The target is a spike base protein of the RCAP_Rcc01079 family, from an unclassified Thioclava.

Target sequence, possibly a single domain: MADDYHGITSLTGPALNGFAIAPDDDADLAQVTRGIYLGQGGDLRVTLAGGQTVTFSNIAAGGIHGLRIRRVWASGTTATEMVGLY

Starting antibody Fv (numbered sequentially per chain; H: marks heavy, L: light, and unprefixed residues are the target's): VH: EVQLVQSGAEVKKPGASVKVSCKASGFKSKHFDVHWVRQRPGQGLEWIGWIDDPRDKIMFDPKFQGKARITVDASISTAYLELSRLRSDDTAVYYCSRGTMGYWGQGTLVTVSS VL: AVVMTQTPLSLPVTLGQPASISCKSSQSLVDEFGVSFLNWFQQRPGQSPKRLIYLAALRSSGVPDRFSGSGSGTDFTLKISRVEAEDLGVYYCWQNIQFPLTFGQGTKLEIK

In silico complex, binder last:
Amino acid sequence: MADDYHGITSLTGPALNGFAIAPDDDADLAQVTRGIYLGQGGDLRVTLAGGQTVTFSNIAAGGIHGLRIRRVWASGTTATEMVGLY
Amino acid sequence: EVQLVQSGAEVKKPGASVKVSCKASGFKSKHFDVHWVRQRPGQGLEWIGWIDDPRDKIMFDPKFQGKARITVDASISTAYLELSRLRSDDTAVYYCSRGTMGYWGQGTLVTVSS
Amino acid sequence: AVVMTQTPLSLPVTLGQPASISCKSSQSLVDEFGVSFLNWFQQRPGQSPKRLIYLAALRSSGVPDRFSGSGSGTDFTLKISRVEAEDLGVYYCWQNIQFPLTFGQGTKLEIK
Repeated sequence: MADDYHGITSLTGPALNGFAIAPDDDADLAQVTRGIYLGQGGDLRVTLAGGQTVTFSNIAAGGIHGLRIRRVWASGTTATEMVGLY
Repeated sequence: EVQLVQSGAEVKKPGASVKVSCKASGFKSKHFDVHWVRQRPGQGLEWIGWIDDPRDKIMFDPKFQGKARITVDASISTAYLELSRLRSDDTAVYYCSRGTMGYWGQGTLVTVSS
Repeated sequence: AVVMTQTPLSLPVTLGQPASISCKSSQSLVDEFGVSFLNWFQQRPGQSPKRLIYLAALRSSGVPDRFSGSGSGTDFTLKISRVEAEDLGVYYCWQNIQFPLTFGQGTKLEIK
């Protein structure tokens, strides 16, 4: 299935595997990300795929940050308009 | 109740300067980044520049370099656009916008007439 | 600077019919994730611009389903499946991958 996934993740045109993120102190994301886009920058408190919970300060809007995120915490996150990529 | 509120309309003579303000309210983040955009009468949108206060980064379109100055007073959540040596073709509505332009101010009309 | 070219510049339409607006960039807007940094804005007469689409295809909150974005790399399209009277105004594409950040010239949507 590894060969099939690169075709799915790179679909012809701008078909990005993306989902809107609502920060939630009680739930993991439906998909672990490989990147995150922020429409509004700020602090981003996350649990990474490896299990560590960290806060990134002053994350810029308008770029994709290459983070493998399992959960985005409502507490400690001030960035908004988040899109997870996988 | 997130909003960007800009200062009122200005009438200036050629050669003068103008300073337009953009006050942000209702945002959770202390990360303060602002774009300034110009729209001359009957014309399209022109990106002037952008400031990212926490990173001390400012970028301008080259045609506004030296003409425009962007500053922030974070204590009152306000960004400023200052334009110098105004000409009649600087007559325009000036907008502030935040982040990736999901939020816009109401615009400030600057009229430059002799 | 990345030049953004919109066609047509004026688009007369009949209410209830589809509309399609093209935006082409002089350079690729794609990053290493395969994501195109292309946005669409609507400006109704007398109002501030409003973002409709970001990352080429994602609708902003509150934007009706009749608006859709497509394309990748250098060629992008905004579609309105059924034009309504409130859709009157000017539509702009904007790239946010390379400074200076640049708008297209605008496409005026006019109701016949």

None of these antibodies has been made or tested, and all structures and binding effects are computed predictions.

The first mutant changes H:His31 to Asp in CDR-H1. Neither it nor the starting design is predicted to be the better binder. The histidine lies against Gly41 and Gly42, while the aspartate keeps the Gly41 contact and hydrogen-bonds to the Gly42 backbone. The pose shifts and H:Arg55 loses touch with Ile59, so gains and losses may cancel. The swap is not kept.

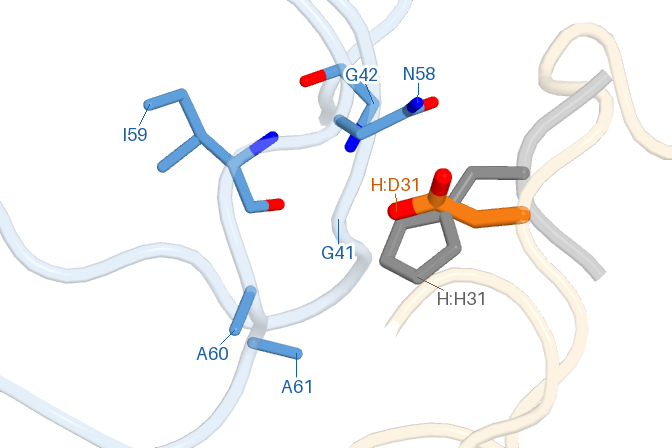
H:His31 to Asp near Gly41, Gly42 and Asn58, with the old side chain gray, the new one orange and target residues blue. Dashes in these pictures mark polar contacts in a single prediction; a bond that most other predictions lack is treated as absent in the text.

With L:Leu55 to Asp in CDR-L2, predicted binding weakens sharply. The leucine rests against Tyr37, and the mutant cannot be placed reliably on the target. A short, charged side chain is probably a poor partner for that aromatic ring.

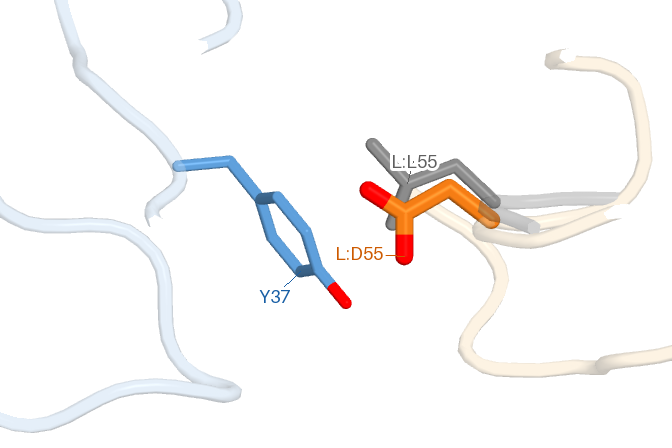
L:Leu55 to Asp beside Tyr37, overlaid on the earlier design's pose.

After L:Leu55 to Val, modelled binding moves downward from the best design so far. The pose is again uncertain. Valine is nonpolar but shorter than leucine, which suggests that the Tyr37 contact needs reach as well as hydrophobicity. Leucine stays.

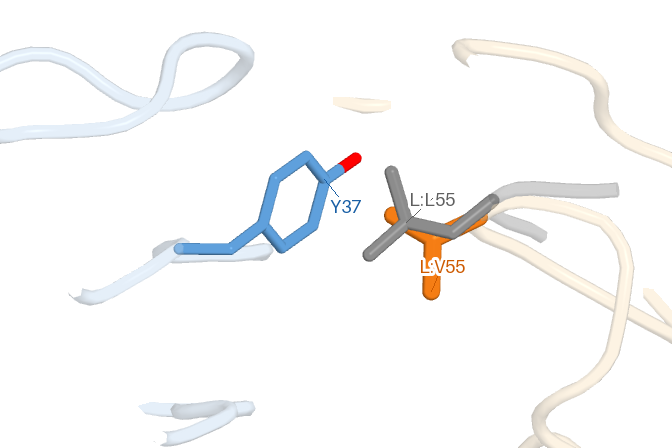
L:Leu55 to Val beside Tyr37.

With L:Phe33 to Ile in CDR-L1, predicted binding is weaker than for the best design so far. The phenylalanine leans on Ile64, whereas the mutant has no dependable pose. A branched aliphatic group may not replace the broad face of the ring.

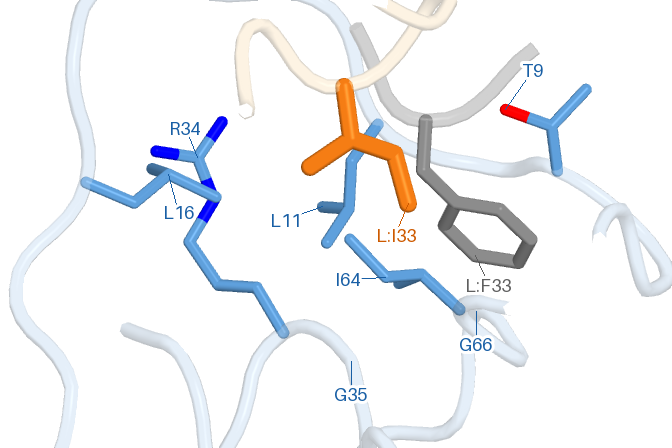
L:Phe33 to Ile near Arg34, Gly35, Ile64 and Gly66.

The next mutant combines H:Arg98 to Leu in CDR-H3 with L:Phe33 to Lys. Of the two designs, the best so far is predicted to bind much better. H:Arg98 hydrogen-bonds to Gln40 through its backbone, which leucine could in principle also do, while lysine brings a charge to the nonpolar Ile64 contact. No reliable pose emerges, and the two effects cannot be separated.

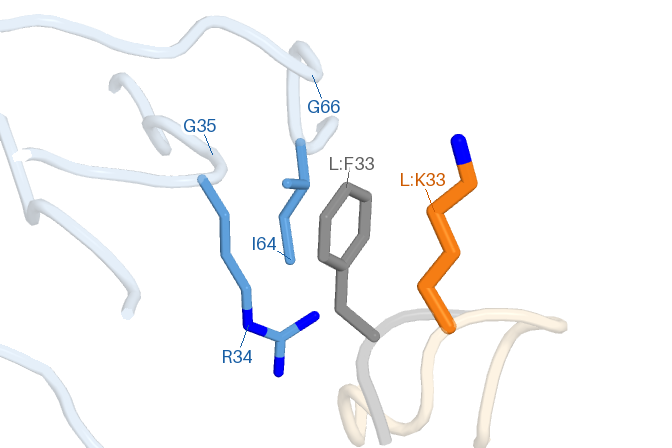
L:Phe33 to Lys near Arg34, Gly35, Ile64 and Gly66, overlaid on the earlier design's pose.

With L:Gln98 to Ser in CDR-L3, predicted binding improves. Neither side chain makes a lasting contact with the target, but the pose shifts and L:Val35 comes to rest against Leu85. The benefit is presumably indirect, perhaps because the smaller residue lets nearby loops settle differently. This mutant becomes the best design so far.

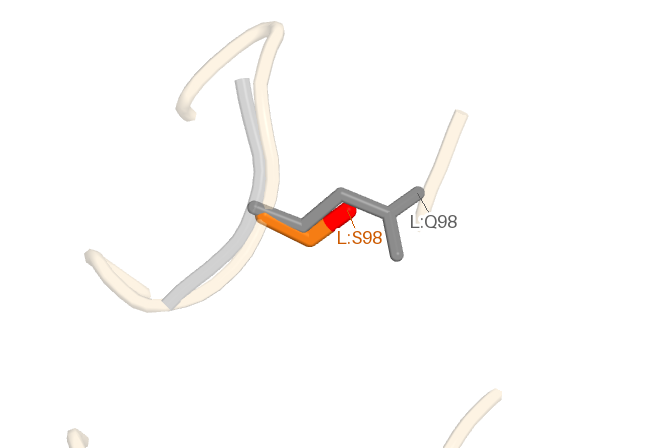
L:Gln98 to Ser, with no target residue near enough to draw.

After L:Phe33 to Leu, computed binding falls steeply. In the best design so far, the phenylalanine touches Arg34, Gly35, Ile64 and Leu85, and its backbone hydrogen-bonds to Arg34. The mutant's placement is uncertain. As with isoleucine, hydrophobicity alone appears insufficient to stand in for the ring.

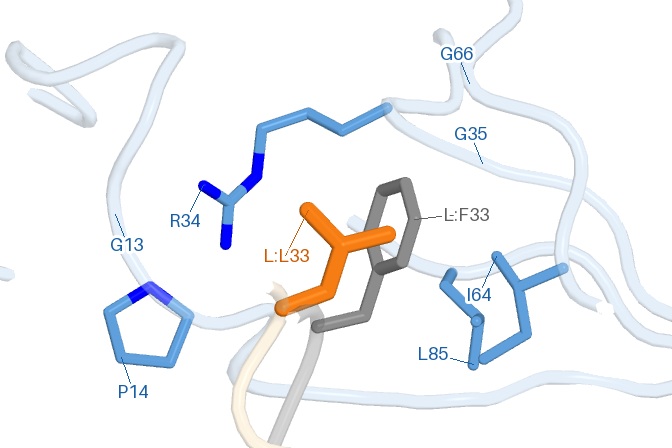
L:Phe33 to Leu among Arg34, Gly35, Ile64 and Leu85.

With H:Arg55 to Lys in CDR-H2, predicted binding is about the same as for the best design so far. The arginine hydrogen-bonds to the Asn58 backbone and lies along Ile59 and Ala60, whereas the lysine, in a shifted pose, only grazes Ser57 and Asn58. Those arginine contacts seem to contribute little, although the swap is not adopted.

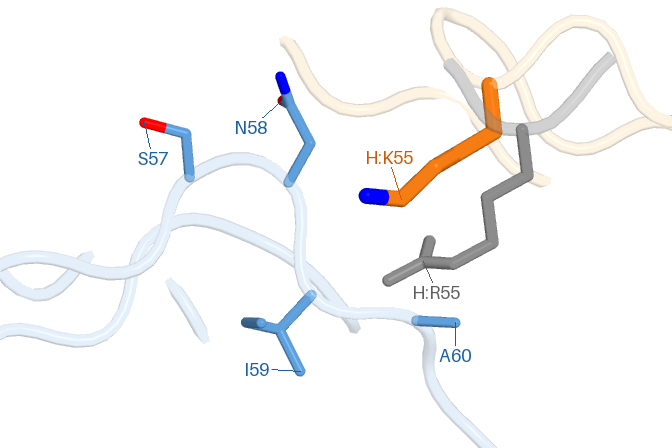
H:Arg55 to Lys beside Ser57, Asn58, Ile59 and Ala60.

The next mutant changes H:Gly99 to Asn in CDR-H3. It is predicted to bind better than the best design so far. The glycine only brushes Gly39, Gln40 and Ala61, while the asparagine lies against Gln40 and Glu81 and hydrogen-bonds to both. An amide, as both donor and acceptor, plausibly suits this polar pair.

Nearby, H:Lys28 gains contact with Thr80 and H:Ser29 with Gln40. In exchange, H:Arg98 loses its backbone bond to Gln40, and H:Thr100 no longer nestles against Gly39 and Ala61. The swap is carried forward.

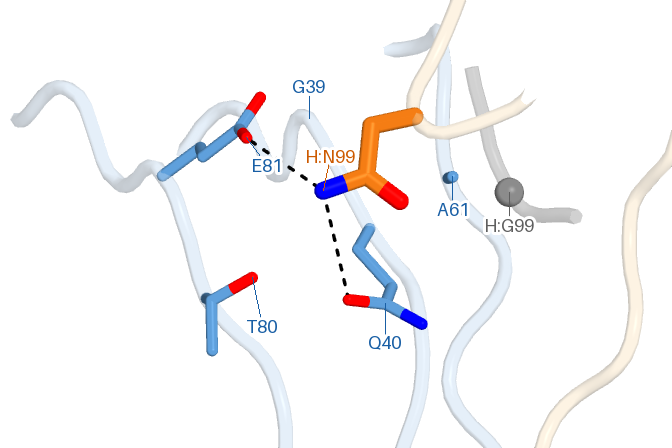
H:Gly99 to Asn near Gly39, Gln40, Thr80 and Glu81.

With H:His31 to Gln and H:Gly102 to Leu together, predicted binding improves. The histidine touches Gly41, Gly42 and Asn58, hydrogen-bonding to the last. The glutamine keeps the glycine contacts and hydrogen-bonds to Gln40, Asn58 and the backbone of Asn58 and Ile59, perhaps helped by its flexibility. In CDR-H3, the leucine reaches Glu81, where glycine made no stable contact.

H:Pro54 also meets Ala60, while H:Thr100 loses its backbone-to-backbone bond with Gly39. Either swap could account for the gain, and both enter the best design so far.

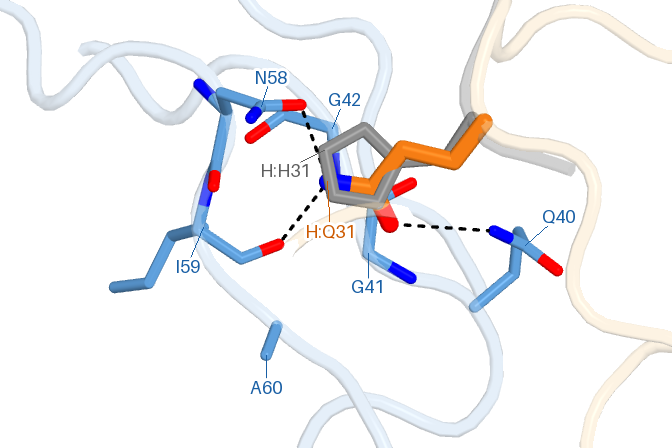
H:His31 to Gln near Gln40, Gly41, Gly42, Asn58 and Ile59.

After H:Asp33 to Gly in CDR-H1 and L:Ser36 to Asp in CDR-L1, modelled binding drops far below that of the best design so far. H:Asp33 only skims Gln40, and neither the new glycine nor either residue at L:36 touches the target consistently. The contacts do not explain the loss; a change in loop shape is one possibility.

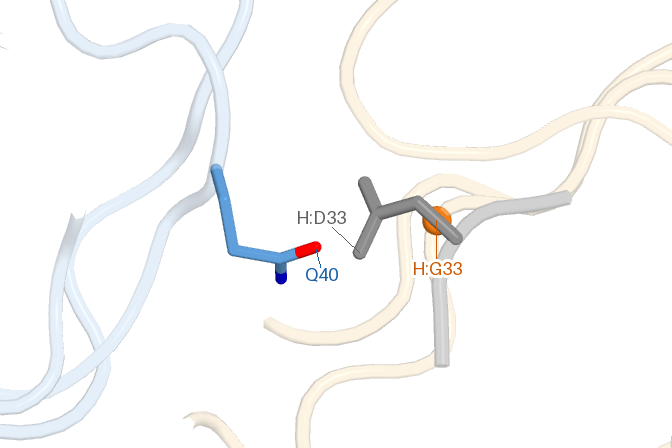
H:Asp33 to Gly near Gln40.

With L:Phe37 to Ile in CDR-L1, predicted binding is much weaker than for the best design so far. The ring sits against Tyr37, Gly63 and Ile64, but isoleucine makes only glancing contact with Gly62 and Ile64. Also lost are the H:Gln31 bond to Gln40, the L:Phe33 backbone bond to Arg34 and the L:Val35 contact with Leu85. The ring therefore seems to help seat both chains.

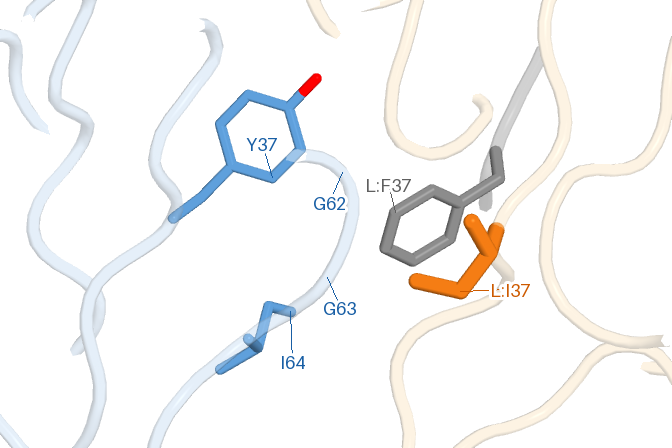
L:Phe37 to Ile near Tyr37, Gly62, Gly63 and Ile64.

The next mutant pairs H:Lys28 to Arg in CDR-H1 with L:Leu55 to Asp. The best design so far is by far the better predicted binder. The lysine hydrogen-bonds to the Thr77 backbone and lies across Thr78 and Thr80, and the leucine meets Tyr37; the mutant has no trustworthy pose. The aspartate was very damaging on its own and could explain the result, leaving the arginine's effect unknown.

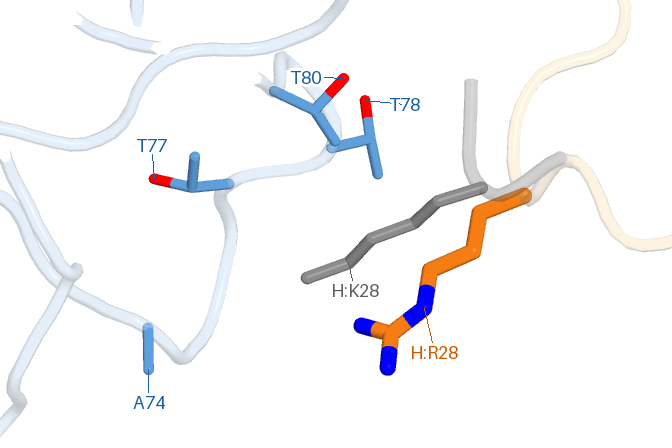
H:Lys28 to Arg near Thr77, Thr78 and Thr80, overlaid on the earlier design's pose.

With H:Gln31 to Asp and, in CDR-H2, H:Pro54 to Gly, predicted binding weakens. The aspartate touches Gly41, bonds to the Gly42 backbone and uses its own backbone to bond to Gln40, but lacks the glutamine's links to Asn58 and Ile59. The glycine trades the proline's Ala60 contact for a backbone bond to Asn58, which H:Arg55 now also touches and hydrogen-bonds to. These new bonds apparently do not compensate, though either swap could be responsible.

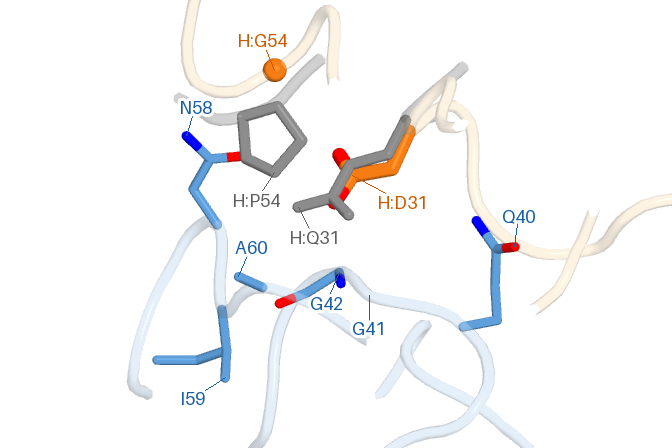
H:Gln31 to Asp and H:Pro54 to Gly near Gln40, Gly41, Gly42, Asn58 and Ala60.

After H:Pro54 to Ala alone, computed binding moves downward. The proline rests on Ala60, whereas alanine just grazes Asn58, and H:Gln31 loses its bond to Gln40. The proline ring may supply both a small nonpolar contact and loop rigidity, which glycine would also lack. Proline stays.

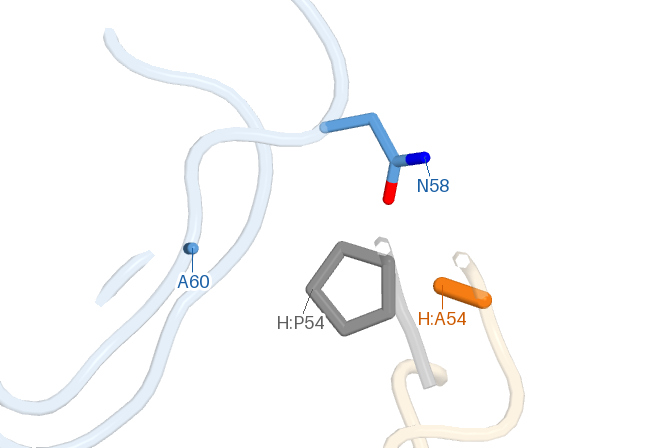
H:Pro54 to Ala near Asn58 and Ala60.

With H:Asn99 to Tyr and the framework swap L:Tyr54 to Leu, predicted binding is far weaker than for the best design so far. The asparagine fits against Gln40 and Glu81, bonding to the latter, and L:Tyr54 touches Tyr37 and Val83. The mutant yields no credible pose. Crowding at the polar site, loss of an aromatic contact, or both may be the cause.

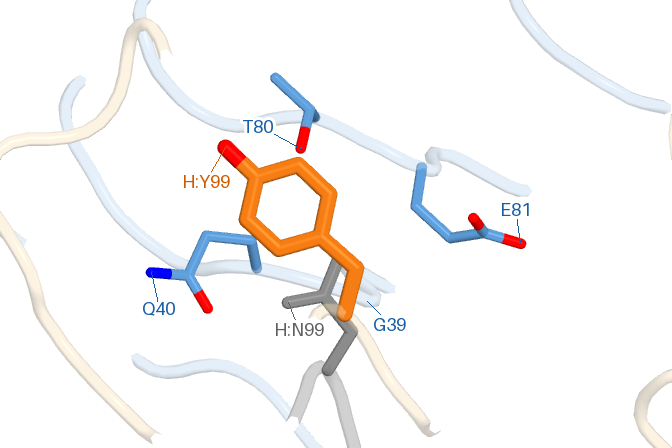
H:Asn99 to Tyr near Gly39, Gln40, Thr80 and Glu81.

The next mutant changes L:Leu55 to Glu. The best design so far is predicted to bind much more strongly. The leucine lies against Tyr37, and with glutamate the pose is once more unresolved. Added length does not rescue a carboxylate here, which suggests that the site needs a nonpolar group.

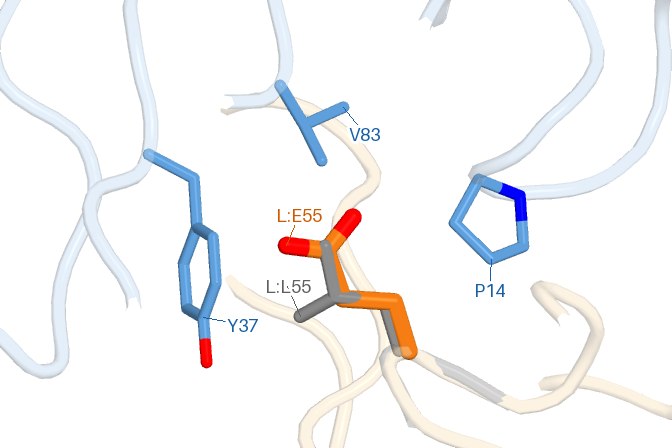
L:Leu55 to Glu near Pro14, Tyr37 and Val83, overlaid on the earlier design's pose.

The best design overall carries L:Gln98 to Ser, H:Gly99 to Asn, H:His31 to Gln and H:Gly102 to Leu. It is predicted to bind far better than the starting design, and its interface is modelled with confidence.

Final sequence: VH: EVQLVQSGAEVKKPGASVKVSCKASGFKSKQFDVHWVRQRPGQGLEWIGWIDDPRDKIMFDPKFQGKARITVDASISTAYLELSRLRSDDTAVYYCSRNTMLYWGQGTLVTVSS VL: AVVMTQTPLSLPVTLGQPASISCKSSQSLVDEFGVSFLNWFQQRPGQSPKRLIYLAALRSSGVPDRFSGSGSGTDFTLKISRVEAEDLGVYYCWQNISFPLTFGQGTKLEIK

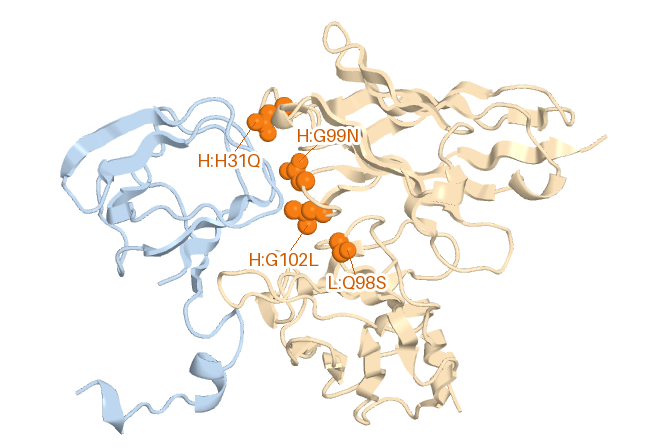
The final complex, with the target pale blue, the binder pale orange and side chains that differ from the start as orange spheres.

The predictions favor a light chain that covers the target's Tyr37, Ile64, Val83 and Leu85 with aromatic and nonpolar groups. The clearest preferences are for rings at L:Phe33 and L:Phe37 and for leucine at L:55. L:Tyr54, L:Val35 and L:Leu58 complete this surface, though none was varied alone. Away from the contacts, serine is preferred to glutamine at L:98.

On the heavy chain, they favor neutral amides facing the polar Gln40, Asn58 and Glu81: H:Asn99, and H:Gln31 as introduced together with H:Leu102. Proline is preferred at H:54, beside Ala60, while H:55 accepts arginine or lysine.

The predictions argue against acids or the shorter valine at L:55, aliphatic replacements for either CDR-L1 phenylalanine, and alanine at H:54. They also disfavor combining glycine at H:33 with aspartate at L:36, a sign that positions with little target contact can still matter.